Target, the ribosomal subunit interface protein from Sphingobacteriaceae: MTIQVNTDNHIDGKEDFASYIKDLFNEKLKRFDSHVTRIEVHLSDENAGRGGSDDKKCNIEARIENHDPIFASATSNEMHVAISDALQKIKTGIDRVLDKIKN

Starting minibinder: SREGERRRLQRRLADLAAQAAALFNKIIAMVRQGKLGMPKGRREIFAIQKAHDELAAQEQTVRAQLRALN

This is the structural model for those sequences.
């Protein structure tokens, strides 16, 4: 599968960070490689420098063979939590689609 | 008591969150040092990621327990 990571301009060292996120998603989603063709990950800091709660956001789009894309998102005060939550949601969504295809 | 159990779970959650944040910050620091491109550095980063994932799973359990007390 192809994994693309997009980060906003508020994340320092974004090329190195994007490479890490790409490798992380590849490891976590590798069991879906035969059905998922593309994963797009969008990471943002909605309130960078202004304060507030739940300002880190992770959006994931998964493109599955012979199915419309599915989406998951999560927000948190901590980027690692937003990533973990969205990743779990997209895994669950992919499993639901694949269960329907097998029937 | 229910209120005492809520306070215990809140402290547990705060401890888990602090540990997970520390591990994530360590991973990001190592990535910024270029260690992701080195075989030993990559192995170490993903070992820390595994420890982080275990803490995140414990956080989810505690959050579910707190919701059940409401």

All structures and outcomes here were predicted rather than measured, and real binding may differ.

## Ala21

As a result of changing binder alanine 21 to arginine, predicted affinity was neither gained nor lost. Ala21, in helix 1, only grazed target His80, whereas arginine lay against it and formed a salt bridge with target Glu78. Binder Arg42 meanwhile lost its packing against target Asp23, possibly offsetting the gain. The starting design remained the template, the best design so far.

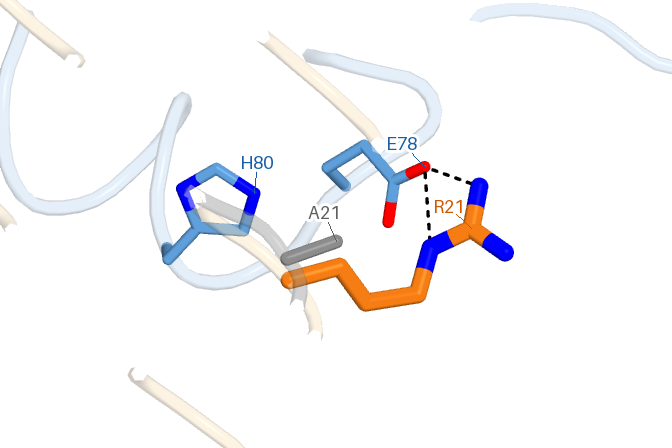
Alanine 21 to arginine, with the old side chain in gray, the new one in orange, and target Glu78 and His80 in blue. Here and below, any dashes link polar atoms that lie close in one sampled model; the description keeps to bonds found in a majority of the models.

## Phe24

Predicted affinity for phenylalanine 24 to arginine was compromised. The helix 1 ring had rested against target Phe17 and His80, and the mutant could not be placed reliably. This aromatic patch probably suited a ring better than a flexible, charged chain.

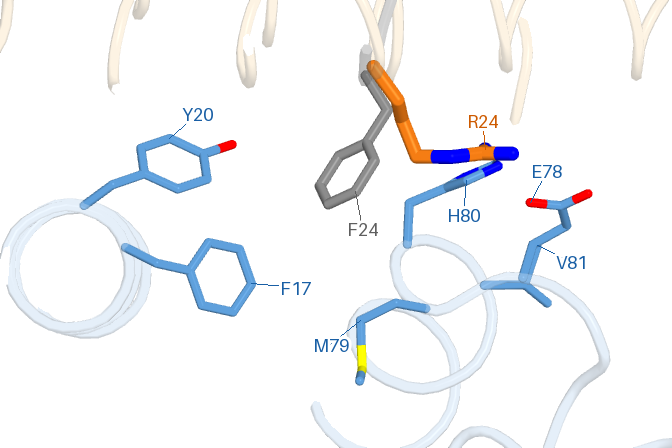
Phenylalanine 24 to arginine, laid onto the template's pose, with target Phe17, Tyr20 and His80.

## Ile45

For the isoleucine 45 to glutamate mutant, modelled binding deteriorated. Ile45, in helix 2, had made a nonpolar contact with target Tyr20. No dependable complex emerged with glutamate, perhaps because burying a carboxylate beside that ring was costly.

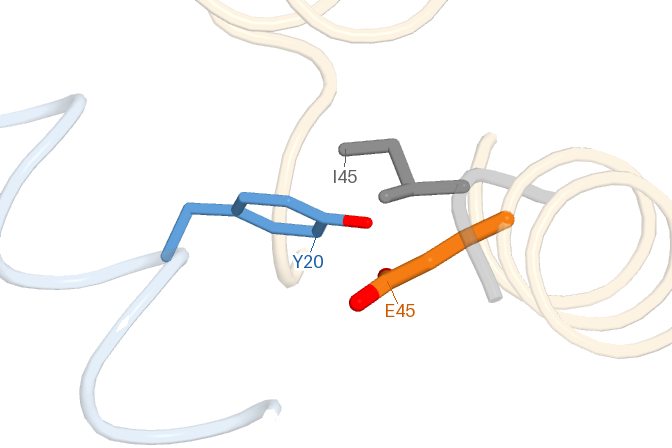
Isoleucine 45 to glutamate, with target Tyr20.

## Ala20

Replacing binder alanine 20 with histidine tended to worsen predicted binding. This helix 1 alanine had only brushed target His80, and the mutant's placement was uncertain. There may have been too little room for a ring, though the contacts did not establish that.

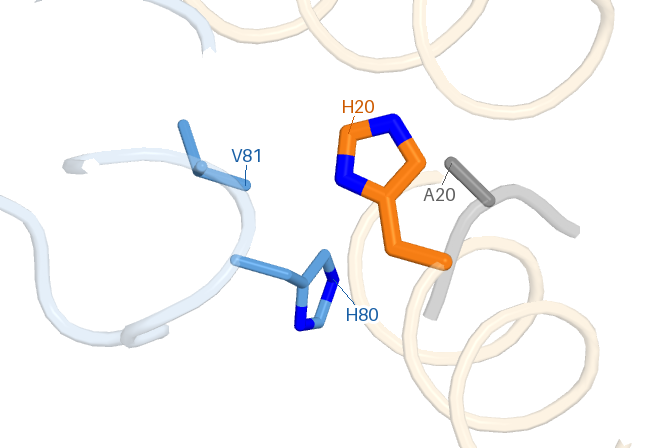
Alanine 20 to histidine, with target His80 and Val81.

## Val31 and Leu36

As a result of changing valine 31 to leucine and leucine 36 to histidine, predicted affinity fell. Val31 in helix 1 had touched target Asp16 and Tyr20, while Leu36 in the loop had touched target Ser19 and Tyr20. The mutant had no clear binding mode, and this comparison alone could not apportion the loss.

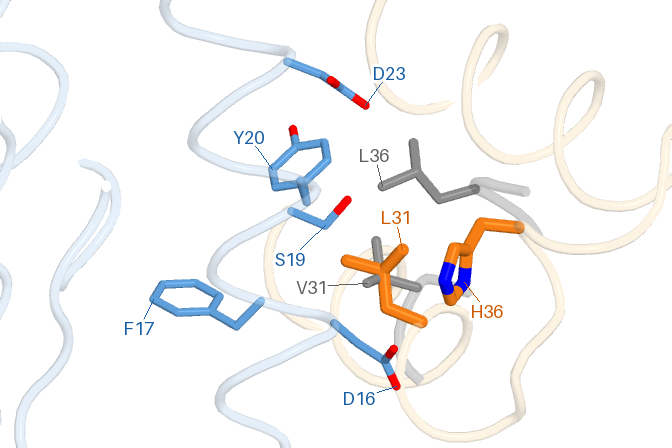
Valine 31 to leucine and leucine 36 to histidine, with target Asp16, Ser19 and Tyr20.

## Asp53

Computed affinity for aspartate 53 to threonine was compromised. Asp53, in helix 2, had formed a salt bridge with target Lys28. The mutant gave no trustworthy complex, plausibly because neutral threonine could not complement the lysine's charge.

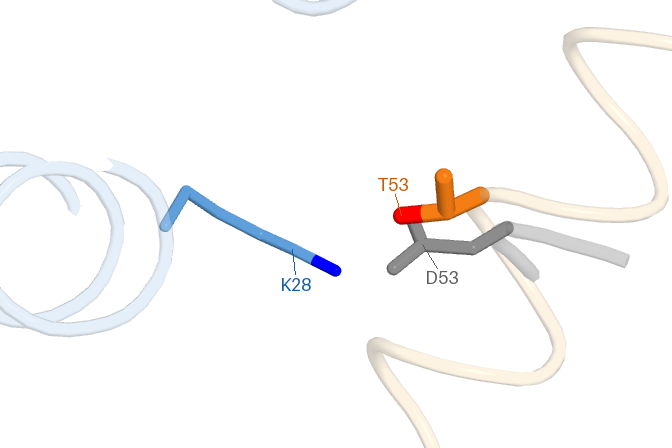
Aspartate 53 to threonine, with target Lys28.

## Val31 to alanine

For the valine 31 to alanine mutant, binding was expected to deteriorate. Its position on the target was unresolved, but a lone methyl group probably could not fill the space valine had occupied against target Asp16 and Tyr20.

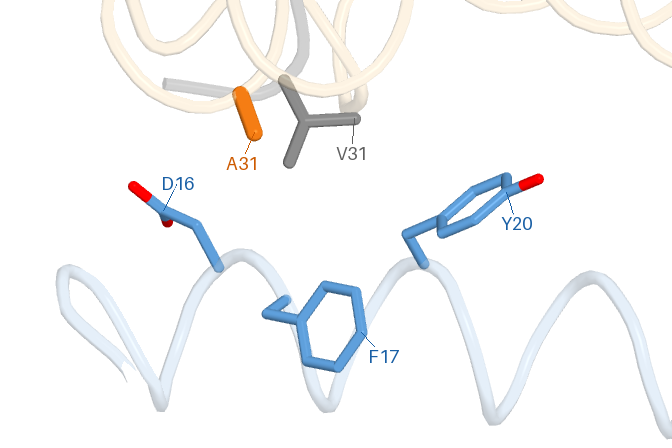
Valine 31 to alanine, laid onto the template's pose, with target Asp16, Phe17 and Tyr20.

## Val31 to glutamate

Changing valine 31 to glutamate tended to worsen modelled binding and left the complex uncertain. The carboxylate may have been repelled by target Asp16, and was likely a poorer partner than valine for the ring of target Tyr20. The template was still the starting design.

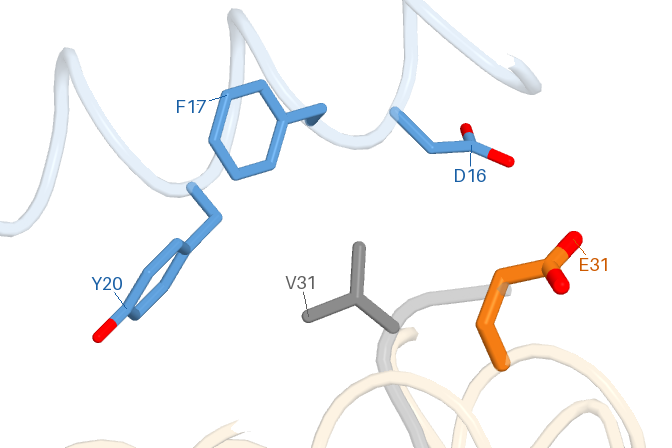
Valine 31 to glutamate, laid onto the template's pose, with target Asp16, Phe17 and Tyr20.

## Phe24 revisited

As a result of changing phenylalanine 24 to histidine, predicted affinity dropped, and no reliable arrangement was found. Together with the arginine mutant, this suggested that target Phe17 and His80 favored a large hydrophobic ring, for which the smaller, more polar imidazole was no substitute. Phe24 stayed.

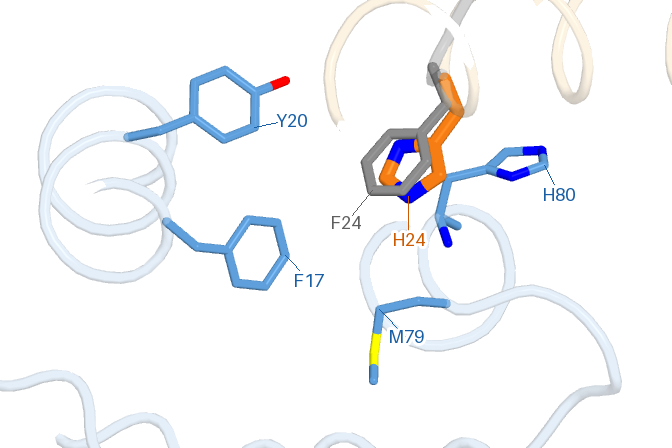
Phenylalanine 24 to histidine, with target Phe17, Tyr20, Met79 and His80.

## Lys50

Predicted affinity for lysine 50 to aspartate was greatly improved. Lys50, in helix 2, had made no consistent contact, whereas aspartate formed a salt bridge with target Lys28. The charge reversal probably turned a repulsion into an attraction.

Elsewhere, binder Arg42 gained a salt bridge with target Glu27, and binder Phe46 settled against that same glutamate. Binder Leu36 shifted from target Ser19 to Asp23, while binder Ile28 and Val31 lost touch with target Phe17 and Asp16, respectively. This mutant became the template.

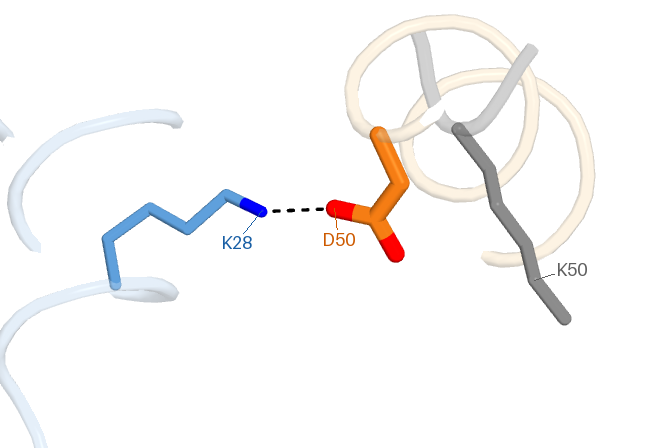
Lysine 50 to aspartate, with target Lys28.

## Gln60

For the glutamine 60 to lysine mutant, modelled binding persisted about unchanged. In the new template, Gln60 of helix 2 lay against target Val81 and Asp85, hydrogen bonding to Asp85 and the target's Thr75 backbone. Lysine formed a salt bridge with Asp85 but sat near target Lys89, so attraction and repulsion may have cancelled. Binder Val31 also regained contact with target Asp16. The replacement was not kept.

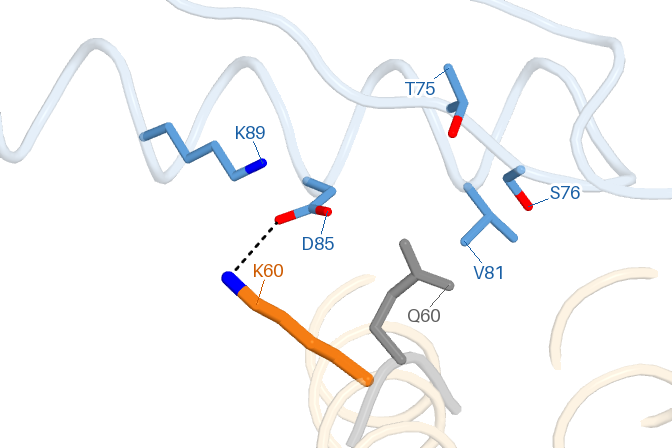
Glutamine 60 to lysine, with target Thr75, Val81, Asp85 and Lys89.

## Phe46

Changing phenylalanine 46 to tyrosine sharply worsened predicted binding. Phe46, in helix 2, had nestled against target Asp23, Leu24 and Glu27, and the mutant could not be positioned with confidence. Tyrosine adds only a hydroxyl, which suggested a snug site with little tolerance for extra bulk or polarity. Phe46 stayed.

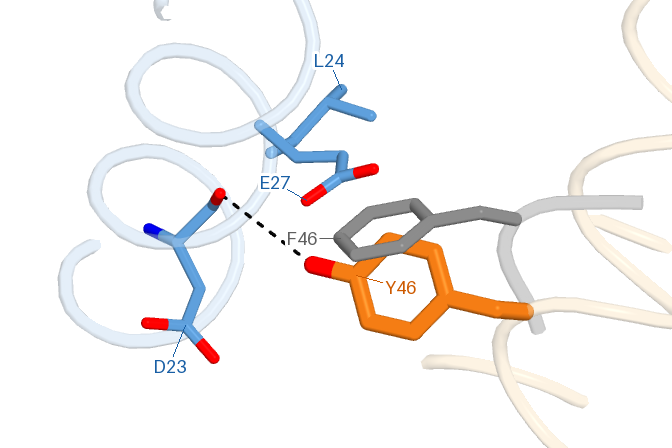
Phenylalanine 46 to tyrosine, with target Asp23, Leu24 and Glu27.

## Arg42

As a result of changing arginine 42 to lysine, computed affinity was neither gained nor lost. The helix 2 arginine had formed a salt bridge with target Glu27, while lysine found no lasting partner. That bridge therefore seemed to contribute little. The template was unchanged.

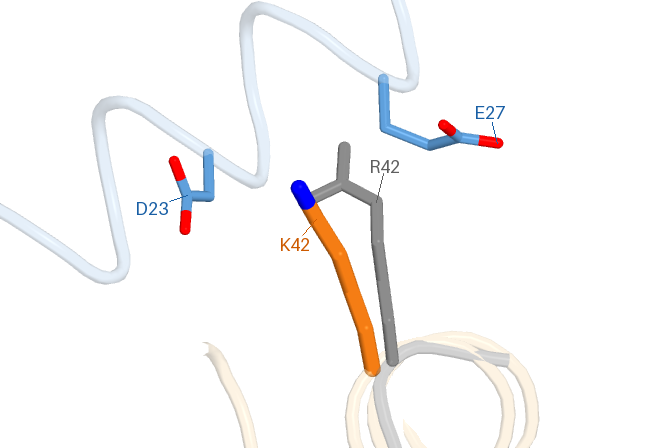
Arginine 42 to lysine, with target Asp23 and Glu27.

## Val31 to leucine

Predicted affinity for valine 31 to leucine was essentially unaltered. Leucine met target Tyr20 as valine had. Binder Ile45 and Phe46 gained contact with that tyrosine as binder Ile28 lost it, and Phe46 left target Asp23. This tolerance pointed to histidine 36 as the likelier problem in the earlier double mutant, although the template had since changed. Val31 was retained.

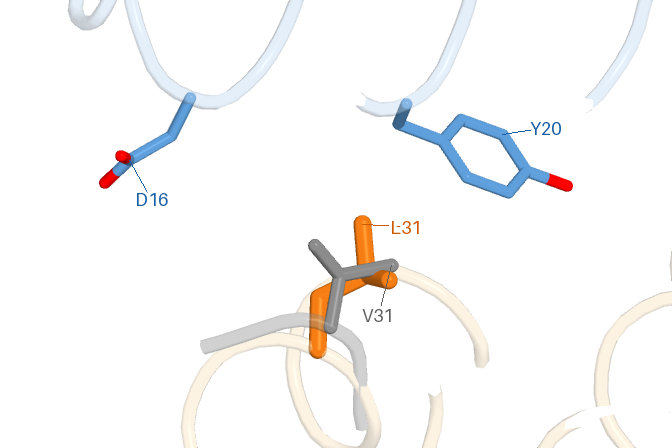
Valine 31 to leucine, with target Asp16 and Tyr20.

## Ile28 and Arg42

For the mutant combining isoleucine 28 to methionine and arginine 42 to methionine, modelled binding improved. Ile28, in helix 1, had touched only target Tyr20, whereas the longer Met28 also reached target Asp16 and Phe17. Met42 gave up the bridge to target Glu27 and made no persistent contact.

Binder Ile45 and Phe46 closed onto target Tyr20, Phe46 left target Asp23, and binder Asp53 lost its bridge to target Lys28. Broader packing around Tyr20 was a plausible cause of the gain, but neither replacement was tested alone. Both entered the template.

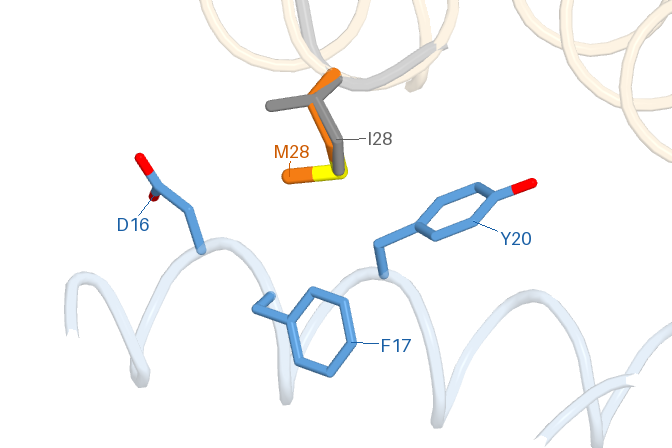
Isoleucine 28 to methionine, with target Asp16, Phe17 and Tyr20.

## Glu59

Changing glutamate 59 to methionine tended to improve predicted binding. Both side chains lay against target Val81 from helix 2, so no new contact explained the gain. A nonpolar chain presumably suited the valine better than a charged one. Met59 was carried forward.

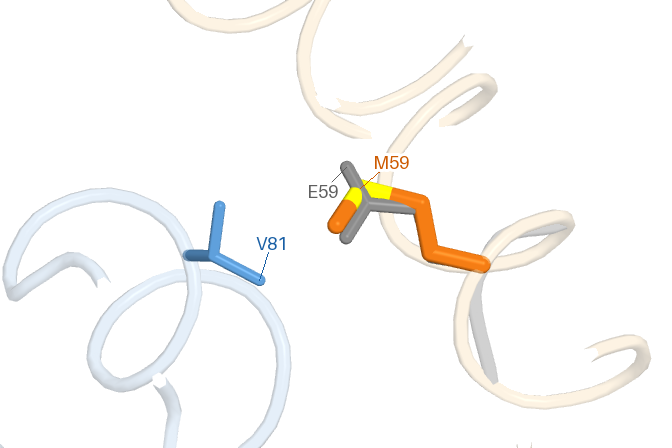
Glutamate 59 to methionine, with target Val81.

## Asp53 revisited

As a result of changing aspartate 53 to glutamine, predicted affinity declined. Asp53 had by now been hydrogen bonding to target Ser84, while glutamine leaned on that serine and bonded to its backbone. Binder Gln49 also gained a bond to Ser84. Binder Leu36 met target Tyr20, but binder Phe24 and Phe46 both lost it, with Phe46 picking up target Asp23. As with threonine, removing the short acidic side chain may have been the cost. Asp53 stayed.

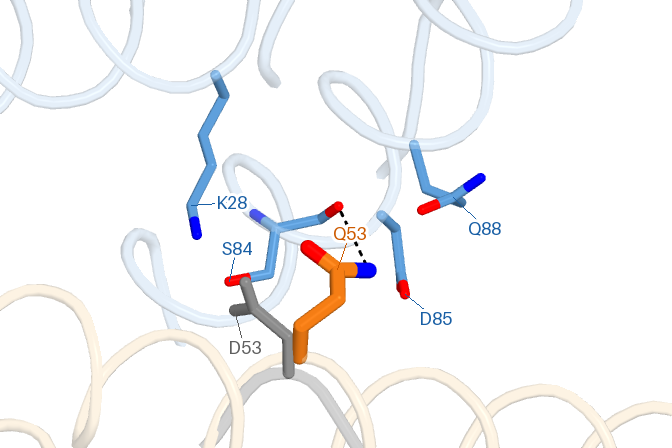
Aspartate 53 to glutamine, with target Lys28, Ser84, Asp85 and Gln88.

## Gln49 and Arg63

Computed affinity for glutamine 49 to isoleucine with arginine 63 to asparagine was severely compromised. In helix 2, Gln49 had hydrogen bonded to target Tyr20 and touched target Leu24, while Arg63 had paired with target Asp54 and bonded to the target's Thr75 backbone. No credible complex remained. Isoleucine's side chain cannot hydrogen bond and asparagine lacks arginine's reach and charge, so either could have been responsible. Neither was kept.

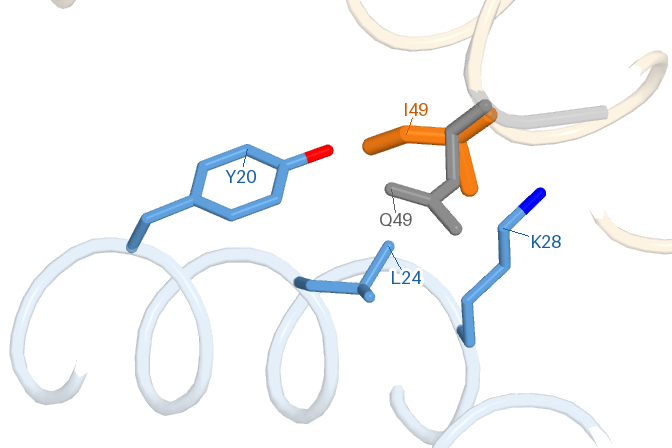
Glutamine 49 to isoleucine, laid onto the template's pose, with target Tyr20, Leu24 and Lys28.

## Phe46 and Gln49

For the mutant combining phenylalanine 46 to tyrosine and glutamine 49 to methionine, predicted binding deteriorated greatly. Phe46 had covered target Tyr20, Leu24 and Glu27, and methionine could not be expected to preserve Gln49's hydrogen bond to Tyr20. The mutant had no settled placement. Tyrosine 46 alone had already caused a large predicted loss, so the effect of Met49 remained unknown. The template was unchanged.

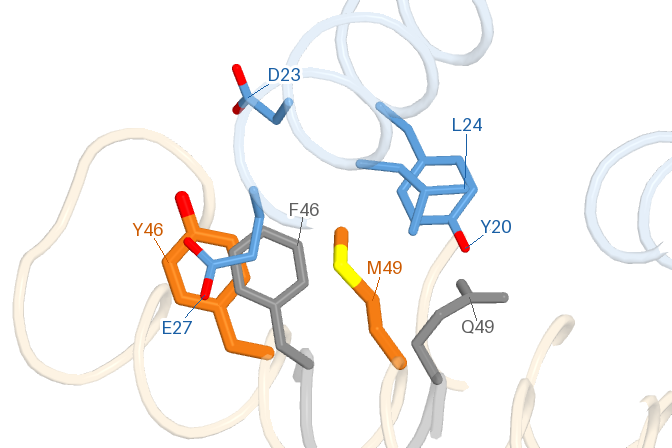
Phenylalanine 46 to tyrosine and glutamine 49 to methionine, with target Tyr20, Asp23, Leu24 and Glu27.

## Overall design and target preferences

The best design carried isoleucine 28 to methionine, arginine 42 to methionine, lysine 50 to aspartate and glutamate 59 to methionine. It was predicted to bind far better than the starting design, with a confidently modelled interface.

Its sequence: SREGERRRLQRRLADLAAQAAALFNKIMAMVRQGKLGMPKGMREIFAIQDAHDELAAQMQTVRAQLRALN

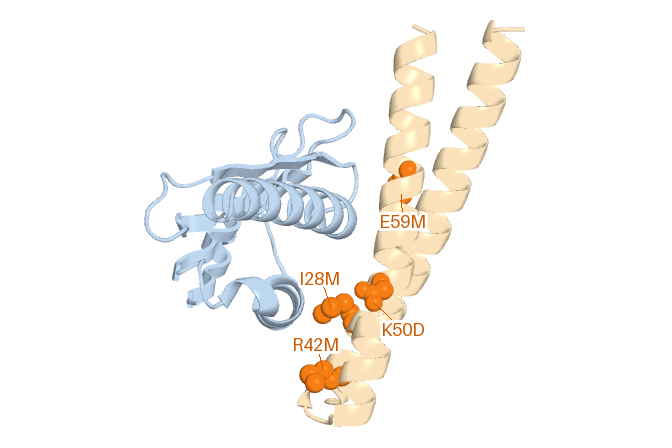
The whole final complex, with the target in pale blue, the binder in pale orange and the side chains that differ from the start as orange spheres.

The predictions favored a hydrophobic cluster around target Tyr20, built from binder Phe24, Ile27, Met28, Val31, Ile45 and Phe46. Phenylalanine was preferred at 24, facing target Phe17 and His80, and at 46, facing target Leu24. Position 31 accepted valine or leucine, and methionine at 59 suited target Val81.

Among polar positions, they favored aspartate at 50 opposite target Lys28 and at 53 beside target Ser84. The best design also linked binder Gln49, His52, Gln60 and Arg63 to target Tyr20, His80, Asp85 and Asp54, respectively. Of these, only Gln60 was varied alone, and it tolerated lysine. A salt bridge from position 42 appeared dispensable.

The predictions disfavored lysine at binder position 50, charged or more polar residues in the hydrophobic cluster, alanine at 31, histidine at 20, neutral replacements at 53, and the joint loss of Gln49 and Arg63.